Nanobody edits against a DUF4259 domain-containing protein from Lentzea

The surface covered by the starting nanobody was a largely helical patch of the target, where alanine, leucine and isoleucine side chains lay among acidic residues and an adjoining loop. All structures and outcomes here were computed, with each effect judged by comparing predicted interfaces, and nothing was measured.

Target sequence: MGTFGVGPFDSDGAQDLLEDLASRAPQNRAEVLAALLRLPIADPESVGREVFADEVVAAVAVIVTGSPEVPAAEVPRLAELAAAALPIVTESWGQGWTSPADAAAASDTVKRLSEALRTIC

Starting nanobody: QVQLVESGGGLVQPGGSLRLSCAASGFTFSDYNMSWVRQAPGEGFEWVSSIKSDGETKDGDSAKGRFTTSRDDAKNTLYLQMSNLQPEDTGVYYCATLRYFGSRSFDYSWGQGTQVTVSS

This is the structural model for those sequences.
Amino acid sequence: MGTFGVGPFDSDGAQDLLEDLASRAPQNRAEVLAALLRLPIADPESVGREVFADEVVAAVAVIVTGSPEVPAAEVPRLAELAAAALPIVTESWGQGWTSPADAAAASDTVKRLSEALRTIC
Amino acid sequence: QVQLVESGGGLVQPGGSLRLSCAASGFTFSDYNMSWVRQAPGEGFEWVSSIKSDGETKDGDSAKGRFTTSRDDAKNTLYLQMSNLQPEDTGVYYCATLRYFGSRSFDYSWGQGTQVTVSS
Repeated sequence: MGTFGVGPFDSDGAQDLLEDLASRAPQNRAEVLAALLRLPIADPESVGREVFADEVVAAVAVIVTGSPEVPAAEVPRLAELAAAALPIVTESWGQGWTSPADAAAASDTVKRLSEALRTIC
Repeated sequence: QVQLVESGGGLVQPGGSLRLSCAASGFTFSDYNMSWVRQAPGEGFEWVSSIKSDGETKDGDSAKGRFTTSRDDAKNTLYLQMSNLQPEDTGVYYCATLRYFGSRSFDYSWGQGTQVTVSS
């Protein structure tokens, strides 16, 4: 799995998630997203081993942007999961960058997602 | 099909104790790691504790020193013994089961939750 930028969708893992969601009807996407977001909540010690920050951050970004869409009724519970999951993966997300400029941009990505979740919640 | 059913919640006074149970079926319980997660009213989800298939436990900051997680593989049951409960422990407690098989390949389920209310 590789990354090709500092945005929430700039990795192979994130693009694989987007492709999976696009292949599903909107009513089936919510469970995929919920499952990914629940992993770090239920198993924070596996972050970086079995639970990958790039995939979790991508799931959060889907909820924040609303694209691909999920049923409106699902958004509140997904946003609650995202708000709980994002801080758990933030350290692992930040450790994926070697240049100071990229690390700062990656930190800004998480800050903007966190702010957006607060307005949804 | 996988089922996780939490029970044992209720109303308790501050300083009190409760034992939560999670009855599991539909999978080989002894092969799976198990976790407790809670959600307080108006708050987000918080990891409480985990227990691996080999019995090793890890506790979240809120659980250390007060809660004990155990499993009985013969009964397919996960337990959370809570002591010295305080109002901030109020919430819905969920059990979760999970097992990883590779990249984005995992078995995951969590139950409906049981309500714990700590109030005088």

Residues are numbered sequentially along each chain, without an antibody numbering scheme. At the start, the binder's framework residues Val37, Phe45, Trp47 and Trp110 covered a mostly nonpolar area around the target's Ile41, Ala42 and Leu81. Its CDR3 loop stretched across the target's Leu39 and Asp43 toward Glu50 and Glu55. Each trial made one edit to the binder and was compared with the incumbent, the best design up to that point.

Trial 1 put lysine in place of Arg104 in CDR3, and the variant was predicted to bind more weakly. The arginine had formed a salt bridge with the target's Asp20 and rested against Glu55. Lysine held no lasting contact, and the binder's Ser50 also lost its hydrogen bond to the backbone of target Ala42. Positive charge alone was apparently insufficient, perhaps because lysine lacks arginine's broad, flat hydrogen-bonding group.

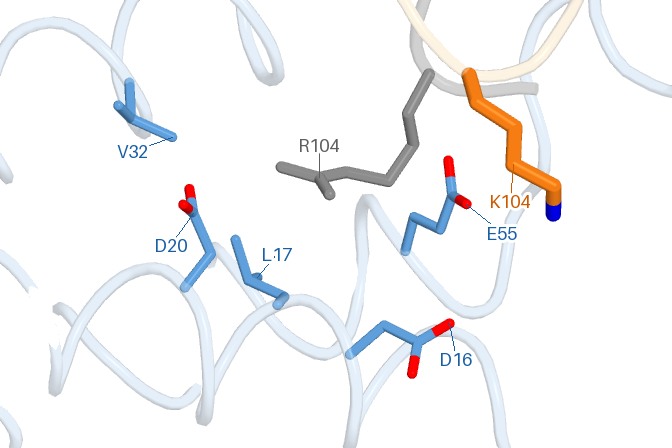
Lysine in place of Arg104 near the target's Asp20 and Glu55, with the old side chain gray, the new one orange and target residues blue. Here and below, any dashes link polar atoms that lie close in one sampled model; only those that persist from model to model count as bonds in the text.

Trial 2, with alanine in place of Tyr108 in CDR3, scored about level with the incumbent. Tyrosine had lain against the target's Arg38 and Leu39, whereas alanine reached only Leu39. Elsewhere, the binder's Arg104 gained a salt bridge to target Glu55, while its Ser50 and Lys58 let go of target Ala42 and Glu45. The ring seemed dispensable, but the edit brought no advantage and was not kept.

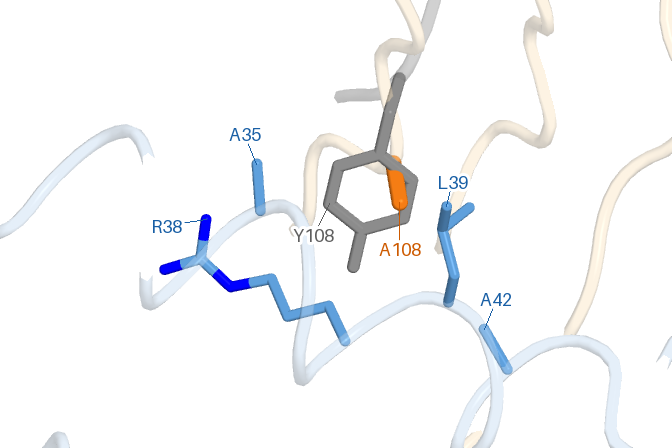
Alanine in place of Tyr108, beside the target's Arg38 and Leu39.

In trial 3, serine in place of Tyr100, also in CDR3, gave a poorer predicted binder. Tyrosine had touched the target's Leu39, Glu50 and Val51 and hydrogen-bonded to Asp43. Serine kept a hydroxyl but was probably too short to reach these partners, and it made no stable contact. New salt bridges from the binder's Arg104 to target Asp16 and Glu55 did not make up the difference.

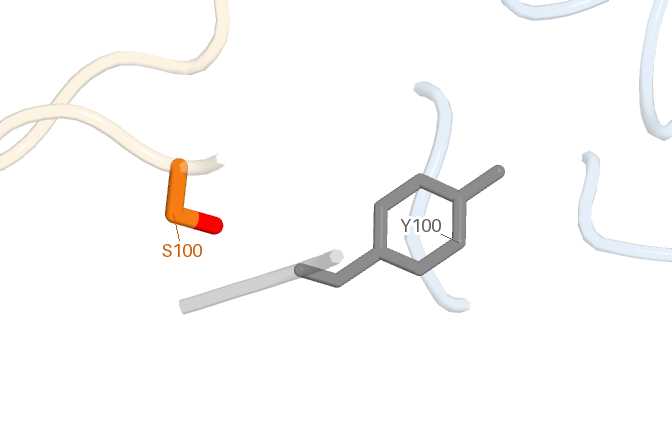
Serine in place of Tyr100, with the old binder laid onto the new pose and no target residue close enough to be drawn.

Trial 4 placed isoleucine in place of Arg104, an edit that was expected to hurt. The salt bridge to the target's Asp20 and the contact with Glu55 gave way to a lone contact with Asp16. A branched hydrocarbon cannot pair with carboxylates, which probably made it a poor match for this acidic area.

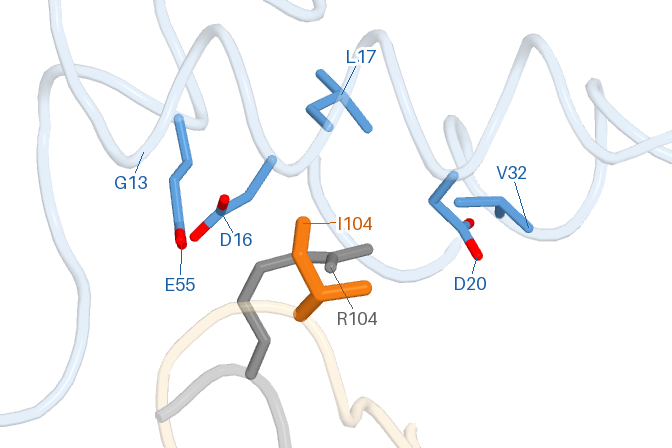
Isoleucine in place of Arg104, near the target's Asp16, Asp20 and Glu55.

With asparagine in place of Tyr108, trial 5 scored above the incumbent. Asparagine gave up the ring's contact with the target's Arg38, kept Leu39, and both touched Ala35 and hydrogen-bonded to its backbone. Since alanine had made no difference, the gain probably came from the compact polar amide and not simply from removing bulk. Asn108 was carried forward in the new incumbent.

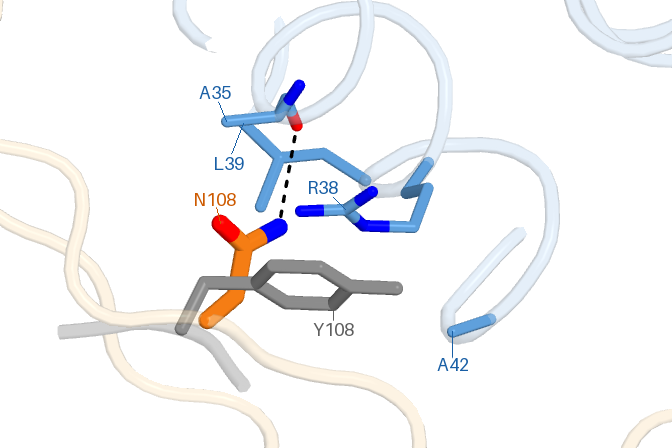
Asparagine in place of Tyr108, beside the target's Ala35, Arg38 and Leu39.

Trial 6 introduced lysine in place of Ser35 in CDR1 and was predicted to bind much more weakly. Serine had sat against the target's Ala42 and hydrogen-bonded to its backbone. With lysine the complex could not be modelled reliably, so its contacts were unknown. A long, charged side chain plausibly had no room at so close an approach.

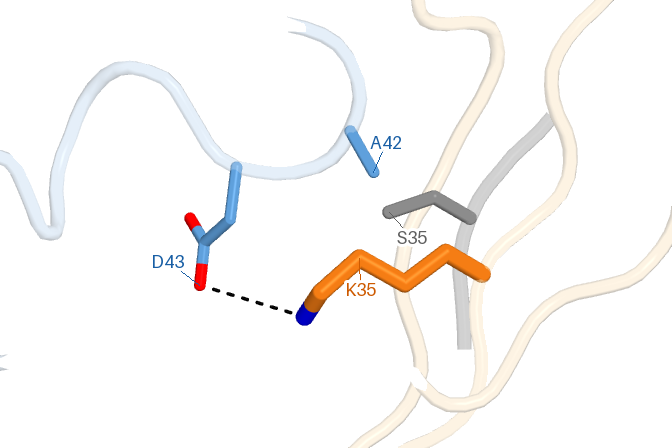
Lysine in place of Ser35, near the target's Ala42 and Asp43.

Isoleucine in place of Tyr100 made trial 7 a poorer predicted binder. In this incumbent, tyrosine touched the target's Leu39 and Glu50 and hydrogen-bonded to Asp43. Isoleucine sustained none of these contacts, suggesting that nonpolar bulk alone could not stand in for a long ring with a polar tip.

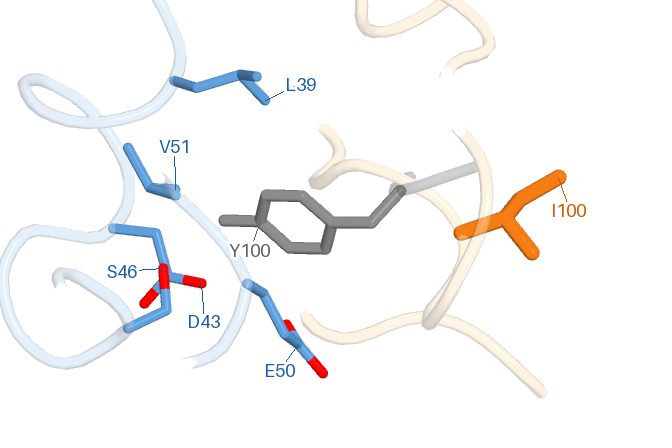
Isoleucine in place of Tyr100, with the target's Leu39, Asp43 and Glu50.

Trial 8 tried methionine in place of Ser35 and scored far below the incumbent. No dependable binding arrangement emerged to replace the one in which serine bonded to the backbone of target Ala42. Methionine is uncharged and flexible, so lysine's charge was unlikely to be the whole problem at this position.

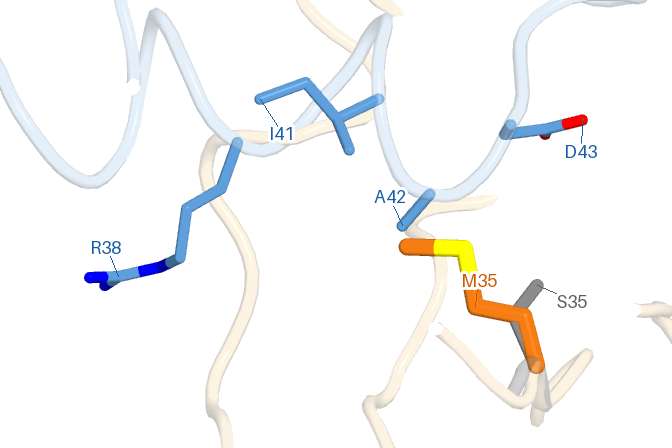
Methionine in place of Ser35, laid onto the earlier design's pose near the target's Ile41, Ala42 and Asp43.

In trial 9, tryptophan in place of Ser35 was expected to hurt badly. The placement of the binder was again uncertain. A rigid double ring would be hard to fit where serine had nestled against the target's Ala42, and it could hardly copy that short hydrogen bond.

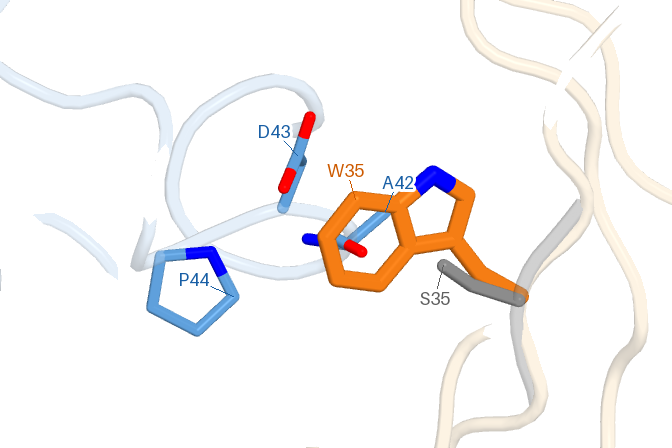
Tryptophan in place of Ser35, laid onto the earlier design's pose near the target's Ala42, Asp43 and Pro44.

Trial 10 had aspartate in place of Tyr100, and predicted binding was essentially unchanged. Tyrosine's contacts with the target's Leu39, Asp43 and Glu50 disappeared, and the new carboxylate sat near the like charge of Glu50. Both changes would ordinarily be unfavorable, so the contacts did not explain this result. Tyrosine stayed, although it was evidently not irreplaceable in this design.

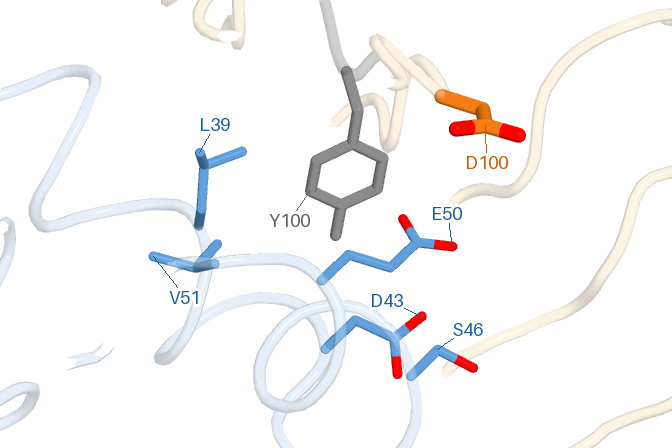
Aspartate in place of Tyr100, with the target's Leu39, Asp43 and Glu50.

Arginine in place of Ser35, in trial 11, produced a much poorer predicted binder. The prediction offered no trustworthy pose, even though the target's Asp43 was a nearby potential charge partner. The shared result for lysine, methionine, tryptophan and arginine pointed to limited space against target Ala42, the loss of serine's hydrogen bond, or both.

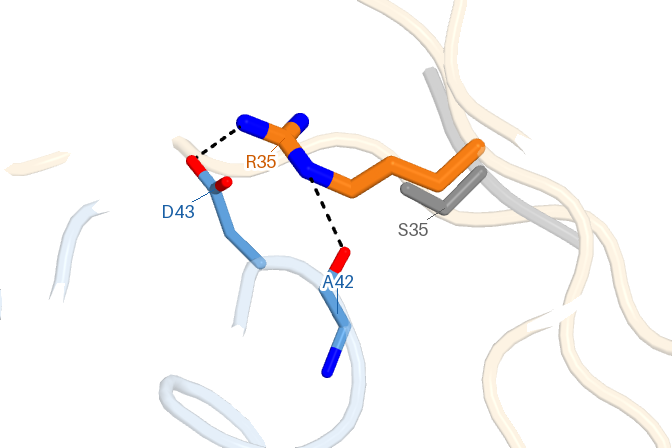
Arginine in place of Ser35, near the target's Ala42 and Asp43.

Trial 12 put glutamate in place of Asp107 in CDR3, and the variant was predicted to bind much more tightly. Neither residue made a persistent contact with the target. The change appeared instead at the binder's Arg104, which gained a salt bridge to target Asp54 and close contacts with Phe52 and Glu55. The extra methylene may have let CDR3 settle differently and present the arginine better, though that mechanism was only an inference. Glu107 joined Asn108 in the new incumbent.

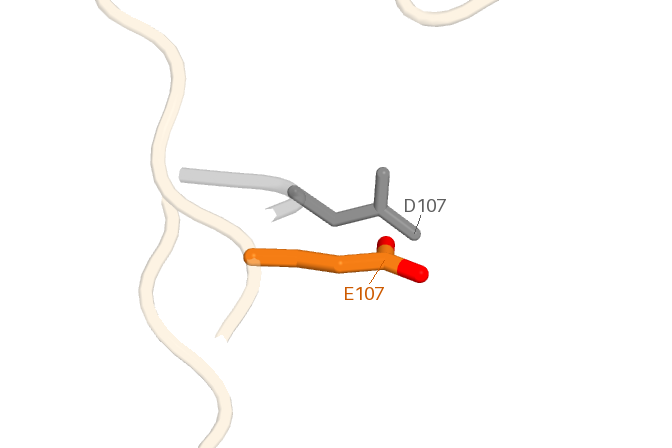
Glutamate in place of Asp107, with no target residue close enough to be drawn.

Trial 13 revisited lysine in place of Arg104, now in this incumbent, and scored far below it. Arginine had bridged both Asp54 and Glu55 of the target while lying against Phe52. Lysine maintained no contact, and the binder's Tyr100 slipped away from target Val51. The penalty exceeded that of trial 1, probably because arginine now had more to lose: its flat guanidinium group can engage two carboxylates beside an aromatic ring.

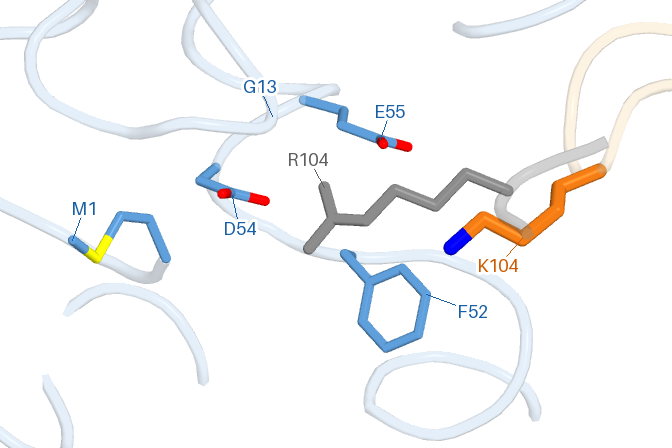
Lysine in place of Arg104, near the target's Phe52, Asp54 and Glu55.

For trial 14, serine in place of Tyr100 was expected to hurt greatly. Tyrosine had hydrogen-bonded to the target's Asp43 and fitted against Asp43, Glu50 and Val51, while serine held none of them. The binder's Arg104 also lost its bridge to target Asp54 and its close fit with Phe52 and Glu55. This suggested that the ring now helped hold the rest of CDR3 in position.

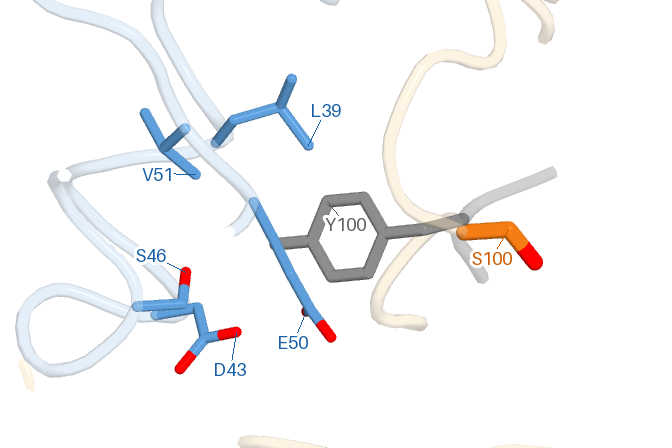
Serine in place of Tyr100, with the target's Asp43, Glu50 and Val51.

Trial 15 restored tyrosine in place of Asn108 and was predicted to bind far more weakly. In this incumbent, residue 108 touched the target's Leu39 and made a backbone hydrogen bond with Arg38. Tyrosine lay against Arg38, Leu39 and Ala42 but lacked that bond. The binder's Tyr100 gained a hydrogen bond to target Ser46, while its Leu98 lost Ala42 and its Arg104 lost the Asp54 salt bridge. The ring seemed to displace the loop, and Glu107 alone did not preserve the predicted gain.

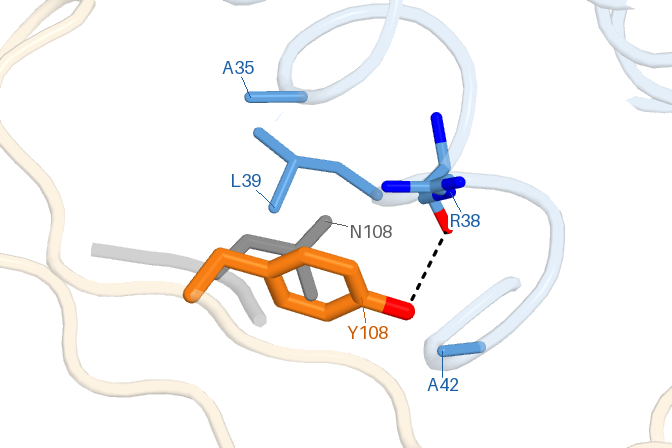
Tyrosine in place of Asn108, beside the target's Arg38, Leu39 and Ala42.

Trial 16, with arginine in place of Tyr100, yielded a far poorer predicted binder. Tyrosine's contacts around the target's Asp43 and Val51 were exchanged for a hydrogen bond to the Glu50 backbone and a salt bridge to Glu55. Meanwhile, the binder's Arg104 lost its Asp54 bridge and its fit against Phe52 and Glu55. The two arginines may have competed for the same acidic patch.

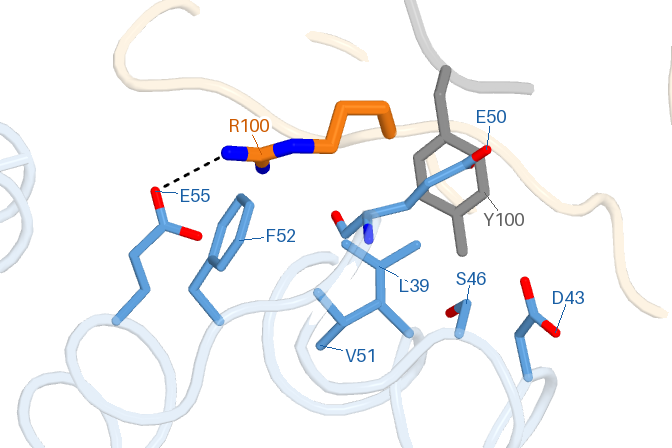
Arginine in place of Tyr100, with the target's Asp43, Glu50 and Glu55.

Serine in place of Arg104 left trial 17 scoring far below the incumbent. Both salt bridges, to the target's Asp54 and Glu55, were gone, and serine only grazed Phe52 and Glu55. A short, neutral side chain apparently supplied neither the reach nor the charge that suited this site.

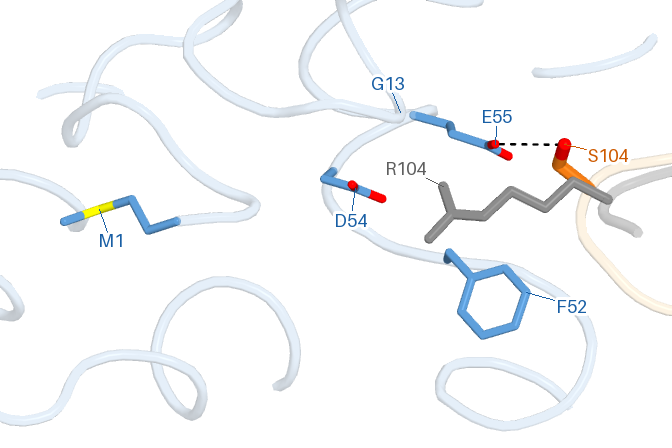
Serine in place of Arg104, near the target's Phe52, Asp54 and Glu55.

In trial 18, threonine in place of Tyr100 was predicted to weaken binding sharply. Tyrosine's hold on the target's Asp43, Glu50 and Val51 shrank to a faint contact with Glu50. As with serine and arginine here, the binder's Arg104 lost its Asp54 bridge and its fit against Phe52 and Glu55. A hydroxyl on a short stem seemed unable to support the loop as the ring had.

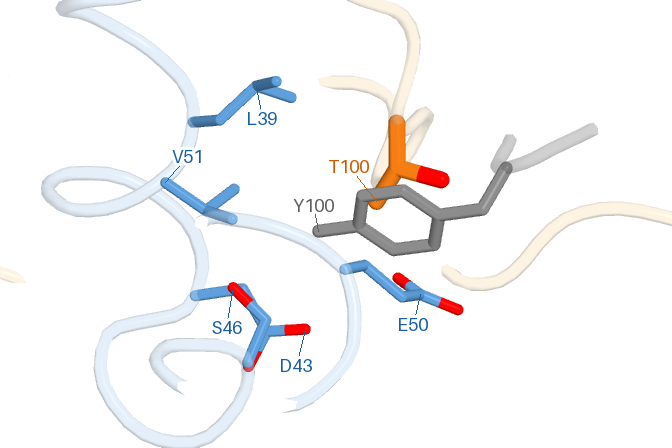
Threonine in place of Tyr100, with the target's Asp43, Glu50 and Val51.

The best design overall was that of trial 12, carrying glutamate in place of Asp107 and asparagine in place of Tyr108. It was a far better predicted binder than the start, with a confidently modelled interface.

Final nanobody: QVQLVESGGGLVQPGGSLRLSCAASGFTFSDYNMSWVRQAPGEGFEWVSSIKSDGETKDGDSAKGRFTTSRDDAKNTLYLQMSNLQPEDTGVYYCATLRYFGSRSFENSWGQGTQVTVSS

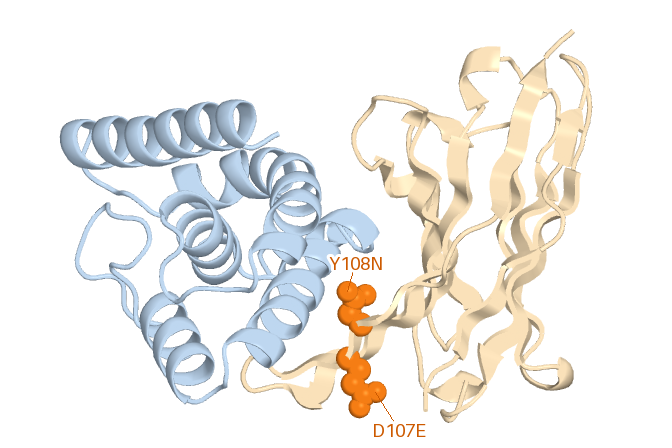
The whole final complex, with the target pale blue, the binder pale orange and the changed side chains, Glu107 and Asn108, as orange spheres.

The predictions favored a binder that covered the target's nonpolar patch and reached its acidic edge with a well-placed CDR3. The binder's Val37, Phe45, Trp47, Leu98, Phe106 and Trp110 supplied that cover around target Leu39, Ile41, Ala42 and Leu81. Its Gln39 hydrogen-bonded to target Glu80, and its Ser50 to the Ala42 backbone. None of these binder positions was varied, so their preferences remained untested.

Among the edited positions, the predictions favored small, hydrogen-bonding serine at 35 against target Ala42, tyrosine at 100 against Asp43, Glu50 and Val51, and arginine at 104 against Phe52, Asp54 and Glu55. They also favored compact, polar asparagine at 108 beside target Arg38 and Leu39, together with glutamate at 107, which appeared to act indirectly. They argued against large side chains at 35, against restoring the ring at 108, and against lysine, isoleucine or serine at 104. They likewise disfavored replacing Tyr100, where only aspartate was tolerated, in a trial made before Glu107 was present.